The target is vacuolar protein sorting-associated protein 35 (VPS35), a core subunit of the retromer complex that sorts cargo at endosomes. The site is a helical surface mixing hydrophobic, polar and charged side chains, and the binder is a nanobody.

Target sequence: MYLFFRSQWHLNEASRALDCLKKAGRVAQQCMDGGVQAQLLAELLGRYALLRERGNEALTTNLIDAVIQKIREELANLDQSEEVEQITKHFHNTLQHLKNRMECPDPEGLGYEGLNLA

Starting nanobody: DVQLVESGGGLVQAGGSLGLSCAASGTTFLNLKSGWYRQAPGKQREMVATSFEGGVTEYADSAKGRFTISRDNAKNTVYLQMNSLKPEDTAVYYCNYLLLGSDFLVEDYWGQGTQVTVSS

Residues are numbered sequentially along each chain, not by an antibody scheme. Every structure and outcome here is a computed prediction, and none has been measured. Substitutions are always in the binder, and the starting design is the first running best.

Would a Glu53Ile variant beat the running best at binding the target?

Result: Probably not; it is predicted to fall short. Glu53 in CDR2 forms a salt bridge with the target's Lys70, despite lying near the target's Glu73. Isoleucine cannot pair with a charge, which may be why the variant has no reliable pose.

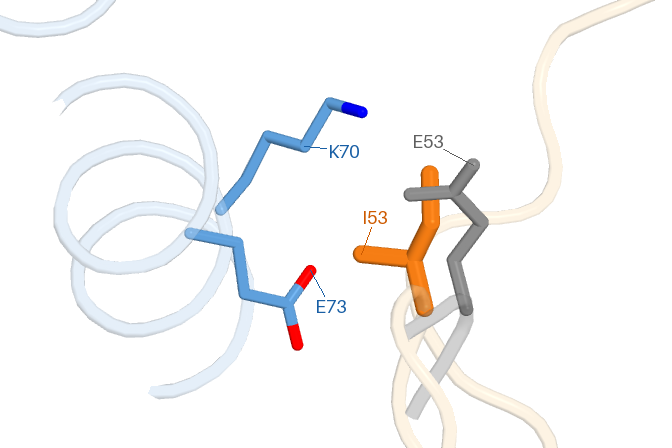
Glu53Ile overlaid on the earlier pose near Lys70 and Glu73, with the old side chain gray, the new one orange and target residues blue. These views use one predicted model apiece and draw its polar contacts as dashes; the description keeps to bonds found in a majority of the models.

Is the Leu100Asp and Leu105Phe variant better, worse or the same?

Result: Worse, as predicted, with no dependable pose. In CDR3, Leu100 rests against the target's Gln29, while Leu105 grazes its Leu44 and Tyr48. Either the new charge or the bulkier ring could be responsible.

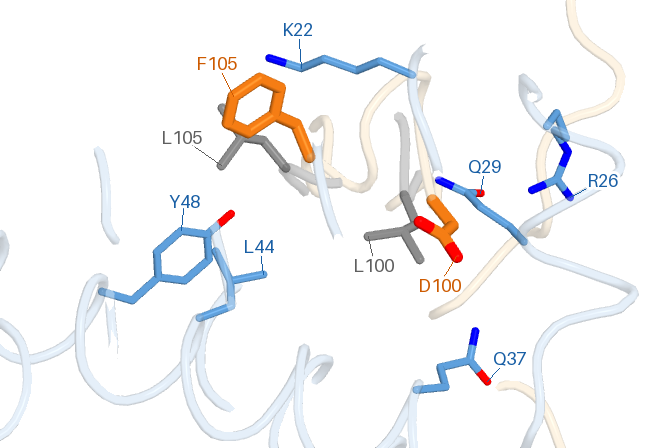
Leu100Asp and Leu105Phe overlaid on the earlier pose, with target residues including Gln29, Leu44 and Tyr48.

Does the Leu32Phe and Ser102Gly variant bind more or less avidly?

Result: Less avidly, by prediction. Leu32 in CDR1 packs against the target's Ala66 and Lys70, and Ser102 in CDR3 brushes its Gln29. The pose becomes uncertain, perhaps because the ring crowds the helix or glycine loosens the loop.

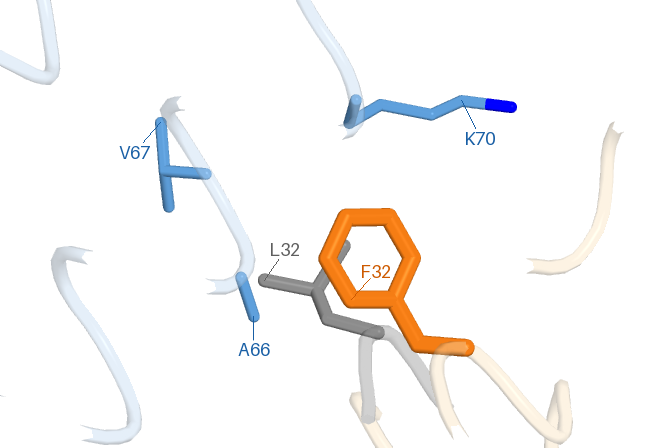
Leu32Phe beside the target's Ala66, Val67 and Lys70.

What effect do Phe29Pro and Val106Tyr have together?

Result: Unfavourable; predicted binding suffers. Phe29 in CDR1 has no steady contact, but Val106 in CDR3 packs against the target's Tyr48 and Leu63, its backbone hydrogen-bonding to Tyr48. No clear pose survives; tyrosine may be too large, or proline may distort CDR1.

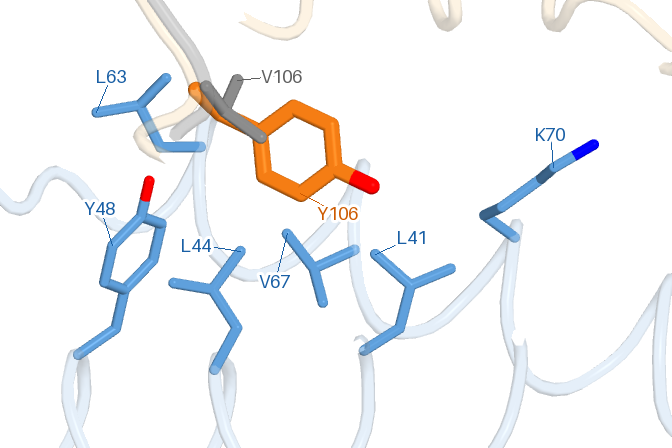
Val106Tyr overlaid on the earlier pose, with target residues including Tyr48, Leu63 and Val67.

Would an Asp108Phe variant beat the running best?

Result: Probably not; it is expected to bind worse. Asp108 in CDR3 only skims the target's Leu63. A ring might seem a good partner for leucine, yet the variant cannot be placed confidently, and that faint contact does not explain why.

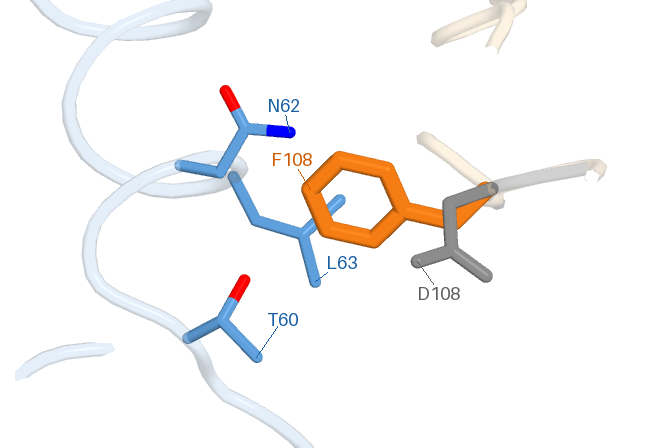
Asp108Phe overlaid on the earlier pose near the target's Thr60, Asn62 and Leu63.

Is the Asp103Tyr and Phe104Ile variant better, worse or the same?

Result: About the same, as computed. Phe104 in CDR3 packs against the target's Leu21, Gln29, Leu40 and Leu41, and isoleucine keeps hold of Leu40 and Leu41. Asp103 grazes the target's Leu18, while Tyr103 finds no steady partner. Covering Leu40 and Leu41 may be what matters most, but neither substitution is kept.

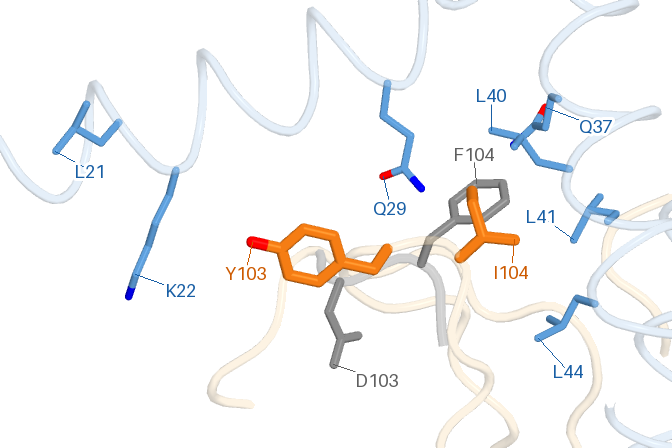
Phe104Ile and Asp103Tyr, with target residues including Leu21, Leu40 and Leu41.

Does the Thr28Asp variant bind more or less avidly?

Result: Less avidly, the prediction says. Thr28 in CDR1 leans on the target's Arg26. Aspartate could in principle form a salt bridge there, but no trustworthy pose emerges, so a nearby opposite charge is no guarantee of a gain.

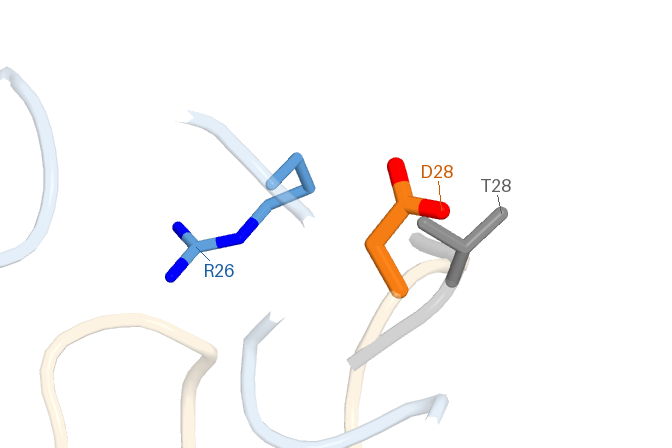
Thr28Asp beside the target's Arg26.

What effect does Phe104Ala have?

Result: Unfavourable; modelled binding suffers, and the pose is unresolved. Alanine is probably too short to cover the target's Leu40 and Leu41, which phenylalanine and isoleucine both reach. Burying that greasy patch seems to anchor CDR3.

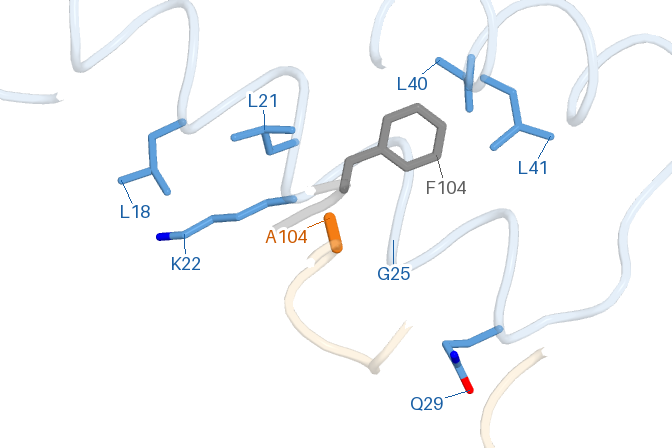
Phe104Ala, with target residues including Leu21, Gln29, Leu40 and Leu41.

Would a Leu30Trp variant beat the running best?

Result: Probably not; it is predicted to do worse. Leu30 in CDR1 makes only glancing contact with the target's Lys70. Tryptophan offers more surface but yields no settled pose, possibly because the loop cannot accommodate its bulk.

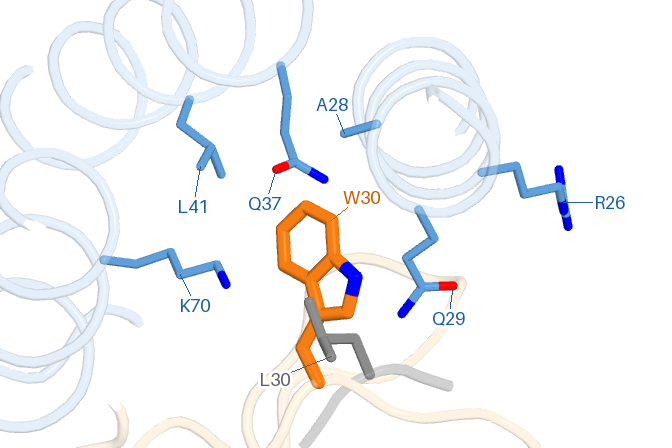
Leu30Trp, with target residues including Arg26, Gln29 and Lys70.

Is the Glu53His variant better, worse or the same?

Result: Worse in the prediction, again without a reliable pose. Histidine is polar but, like isoleucine, lacks a negative charge. Together these variants suggest that pairing with the target's Lys70 outweighs any repulsion from its Glu73.

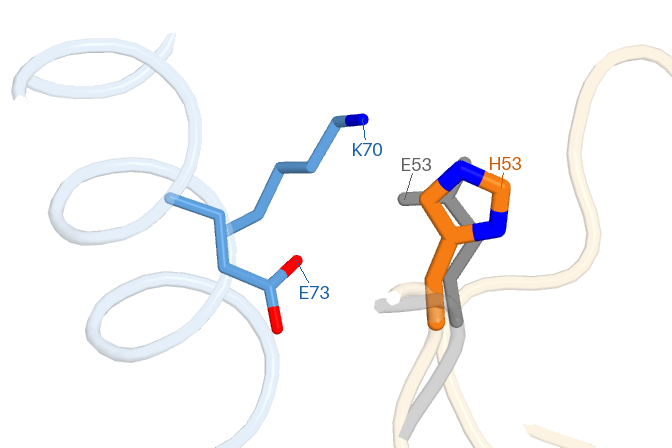
Glu53His overlaid on the earlier pose near the target's Lys70 and Glu73.

Does the Lys33Ser variant bind more or less avidly?

Result: About equally avidly, as modelled, so Lys33 stays. This CDR1 lysine hydrogen-bonds to the target's Asn62, forms a salt bridge with its Asp65 and packs against its Ala66. Serine makes no lasting contact, and the nanobody sits differently, so the tie does not show that lysine is dispensable in the original pose.

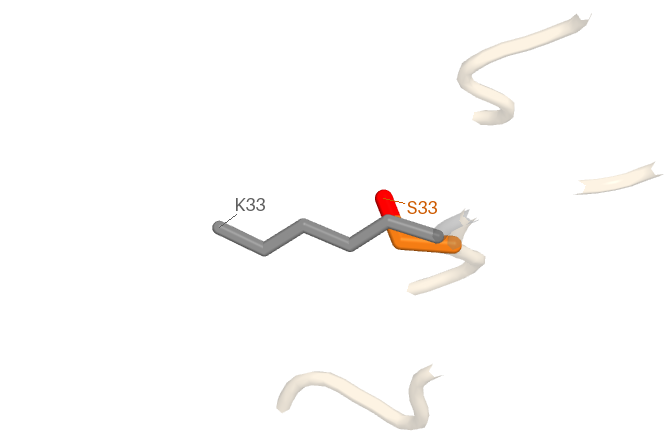
Lys33Ser with the old binder overlaid on the new pose, where no target residue is close enough to draw.

What effect do Thr28Pro and Gly101Pro have together?

Result: Unfavourable; computed binding suffers, and no convincing pose remains. Thr28 lies against the target's Arg26, and the backbone of Gly101 in CDR3 hydrogen-bonds to its Gln29. Proline restricts the backbone and lacks an amide hydrogen, so either loop could be disturbed.

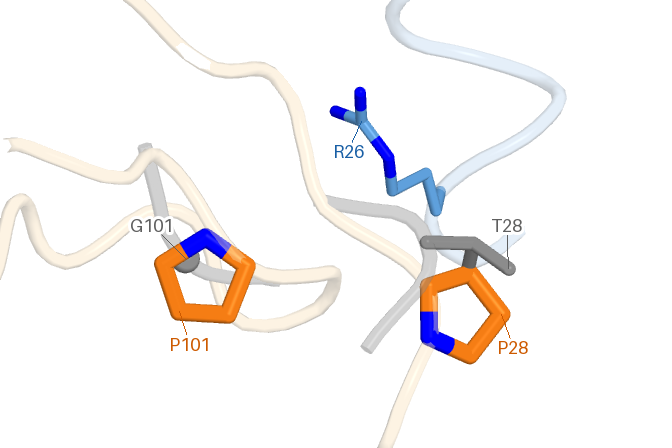
Thr28Pro and Gly101Pro overlaid on the earlier pose near the target's Arg26.

Would a Phe29Ser variant beat the running best?

Result: Most likely, yes, and by a large predicted margin. Phe29 has no steady partner, and serine merely brushes the target's Arg26. The gains appear in CDR3, where Asp103 now packs against the target's Lys22 and Phe104 reaches its Gln37. Swapping an idle ring for a small polar group may let the loops settle better. This variant becomes the running best.

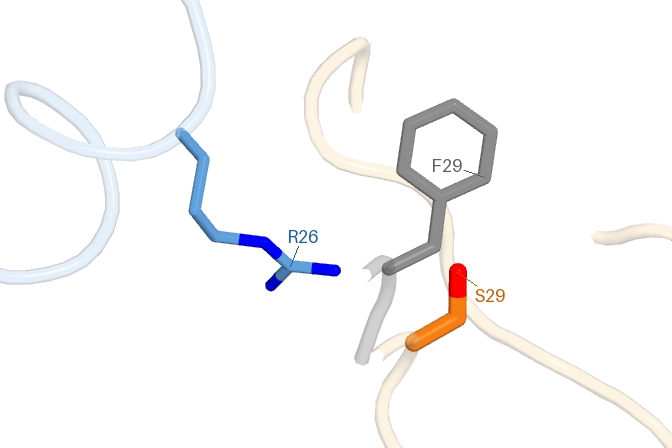
Phe29Ser beside the target's Arg26.

Is the Thr28Asn variant better, worse or the same?

Result: About the same, by prediction. Thr28 now only grazes the target's Arg26, whereas Asn28 forms a backbone hydrogen bond with it. A bond at an exposed edge may gain little over bonding to water. Threonine stays.

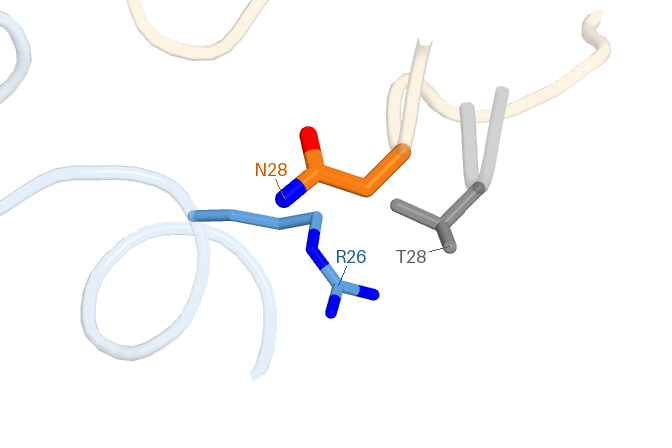
Thr28Asn beside the target's Arg26.

Does the Glu58Leu variant bind more or less avidly?

Result: Much less avidly, as predicted. Glu58 in CDR2 sits near the target's Asp65, so removing its charge might be expected to ease repulsion. Instead the pose becomes unreliable, a loss the contacts do not explain.

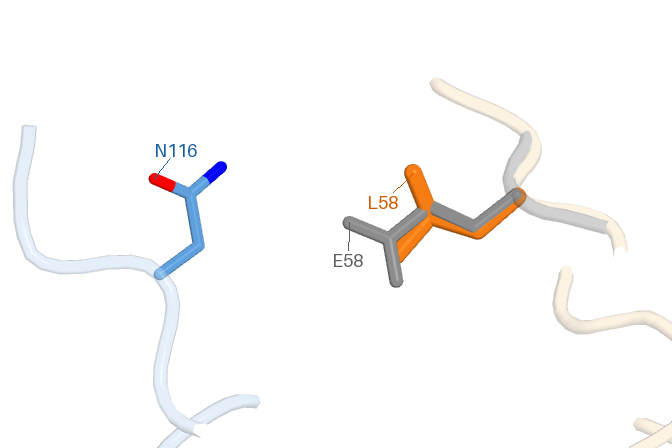
Glu58Leu overlaid on the earlier pose near the target's Asn116.

What effect does Phe52Tyr have?

Result: Favourable; predicted binding improves. Phe52 in CDR2 packs against the target's Asp65 and Gln69. Tyrosine preserves that packing and adds a hydrogen bond to Asp65, a natural partner for its hydroxyl. Glu58 is also no longer close to Asp65. These gains apparently outweigh lost packing between Leu98 and the target's Asn62, and between Val106 and its Tyr48. Tyr52 joins Ser29 in the running best.

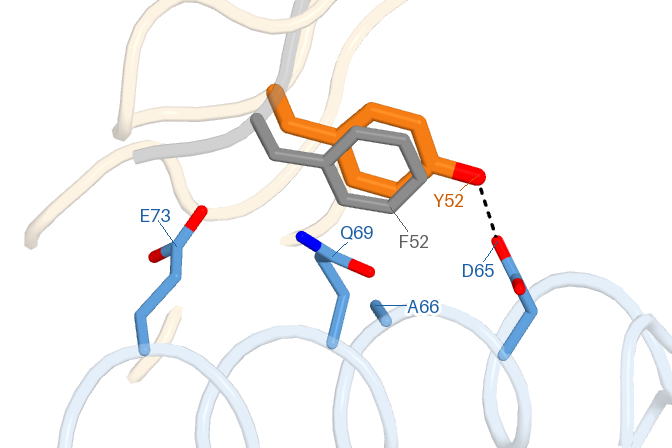
Phe52Tyr beside the target's Asp65, Ala66, Gln69 and Glu73.

Would a Leu105Gln variant beat the running best?

Result: Probably not; it is computed to fall short. Leu105 lightly touches the target's Leu44 and Tyr48, while glutamine grazes its Gln29 in a changed pose. Leucine may help hold CDR3 in place despite its modest contact.

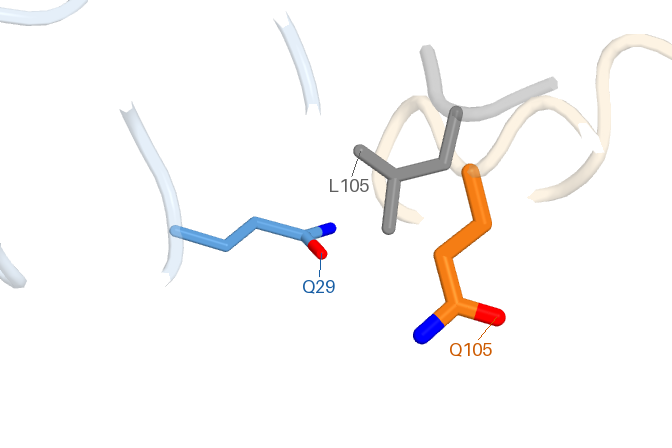
Leu105Gln near the target's Gln29, with the old binder overlaid on the new pose.

Is the Tyr52Gln variant better, worse or the same?

Result: Far worse, the prediction says, with no credible pose. Glutamine can hydrogen-bond, but it lacks the flat ring that both phenylalanine and tyrosine lay against the target's Asp65 and Gln69. The ring appears to be the foundation, and the hydroxyl a refinement.

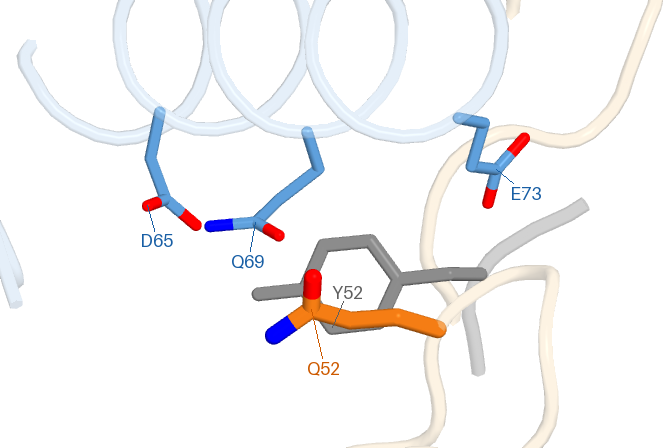
Tyr52Gln beside the target's Asp65, Gln69 and Glu73.

Does the Leu32Ile and Gly101Ser variant bind more or less avidly?

Result: More avidly, as modelled. In the running best, Leu32 packs only against the target's Lys70, and isoleucine regains Ala66 as well. Ser101, like the glycine before it, just brushes the target's Gln29. Better packing at position 32 is a plausible cause, though neither substitution is tested alone. Both are kept.

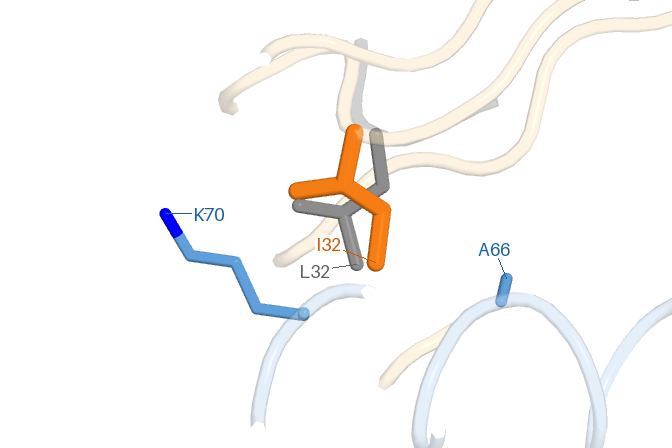
Leu32Ile beside the target's Ala66 and Lys70.

That variant is the overall best, carrying Phe29Ser, Leu32Ile, Phe52Tyr and Gly101Ser. Its interface is confidently modelled, and it is predicted to bind far better than the starting design.

Final nanobody: DVQLVESGGGLVQAGGSLGLSCAASGTTSLNIKSGWYRQAPGKQREMVATSYEGGVTEYADSAKGRFTISRDNAKNTVYLQMNSLKPEDTAVYYCNYLLLSSDFLVEDYWGQGTQVTVSS

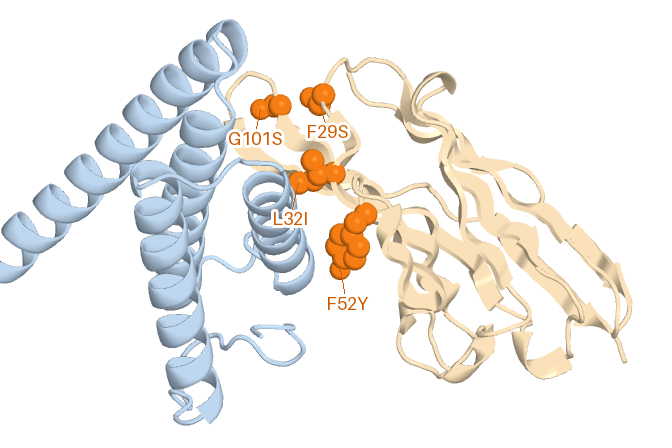
The final complex, with the target pale blue, the binder pale orange and the side chains that differ from the start as orange spheres.

So what does this target want? The predictions favour a sizeable hydrophobic side chain at binder position 104, covering the target's Leu40 and Leu41. Aliphatic residues at 32, 98 and 106 pack along the target's stretch from Leu63 to Lys70. Position 52 wants an aromatic ring, preferably tyrosine to bond with the target's Asp65, and position 53 wants a negative charge facing its Lys70.

Polar contacts complete the modelled interface. The binder's Lys33, Tyr37 and Asn96 hydrogen-bond to the target's Asn62, while Lys33 and Asp103 form salt bridges with the target's Asp65 and Arg26, respectively. Away from the main contacts, serine is strongly favoured over phenylalanine at binder position 29.

The predictions discourage shrinking 104 to alanine, losing the ring at 52, and replacing Glu53 or Glu58 with uncharged residues. They also disfavour aspartate at 28, glutamine at 105, and large rings at the lightly touching positions 30 and 108. Variants containing new prolines fare poorly too, though always with a second substitution that could be the cause.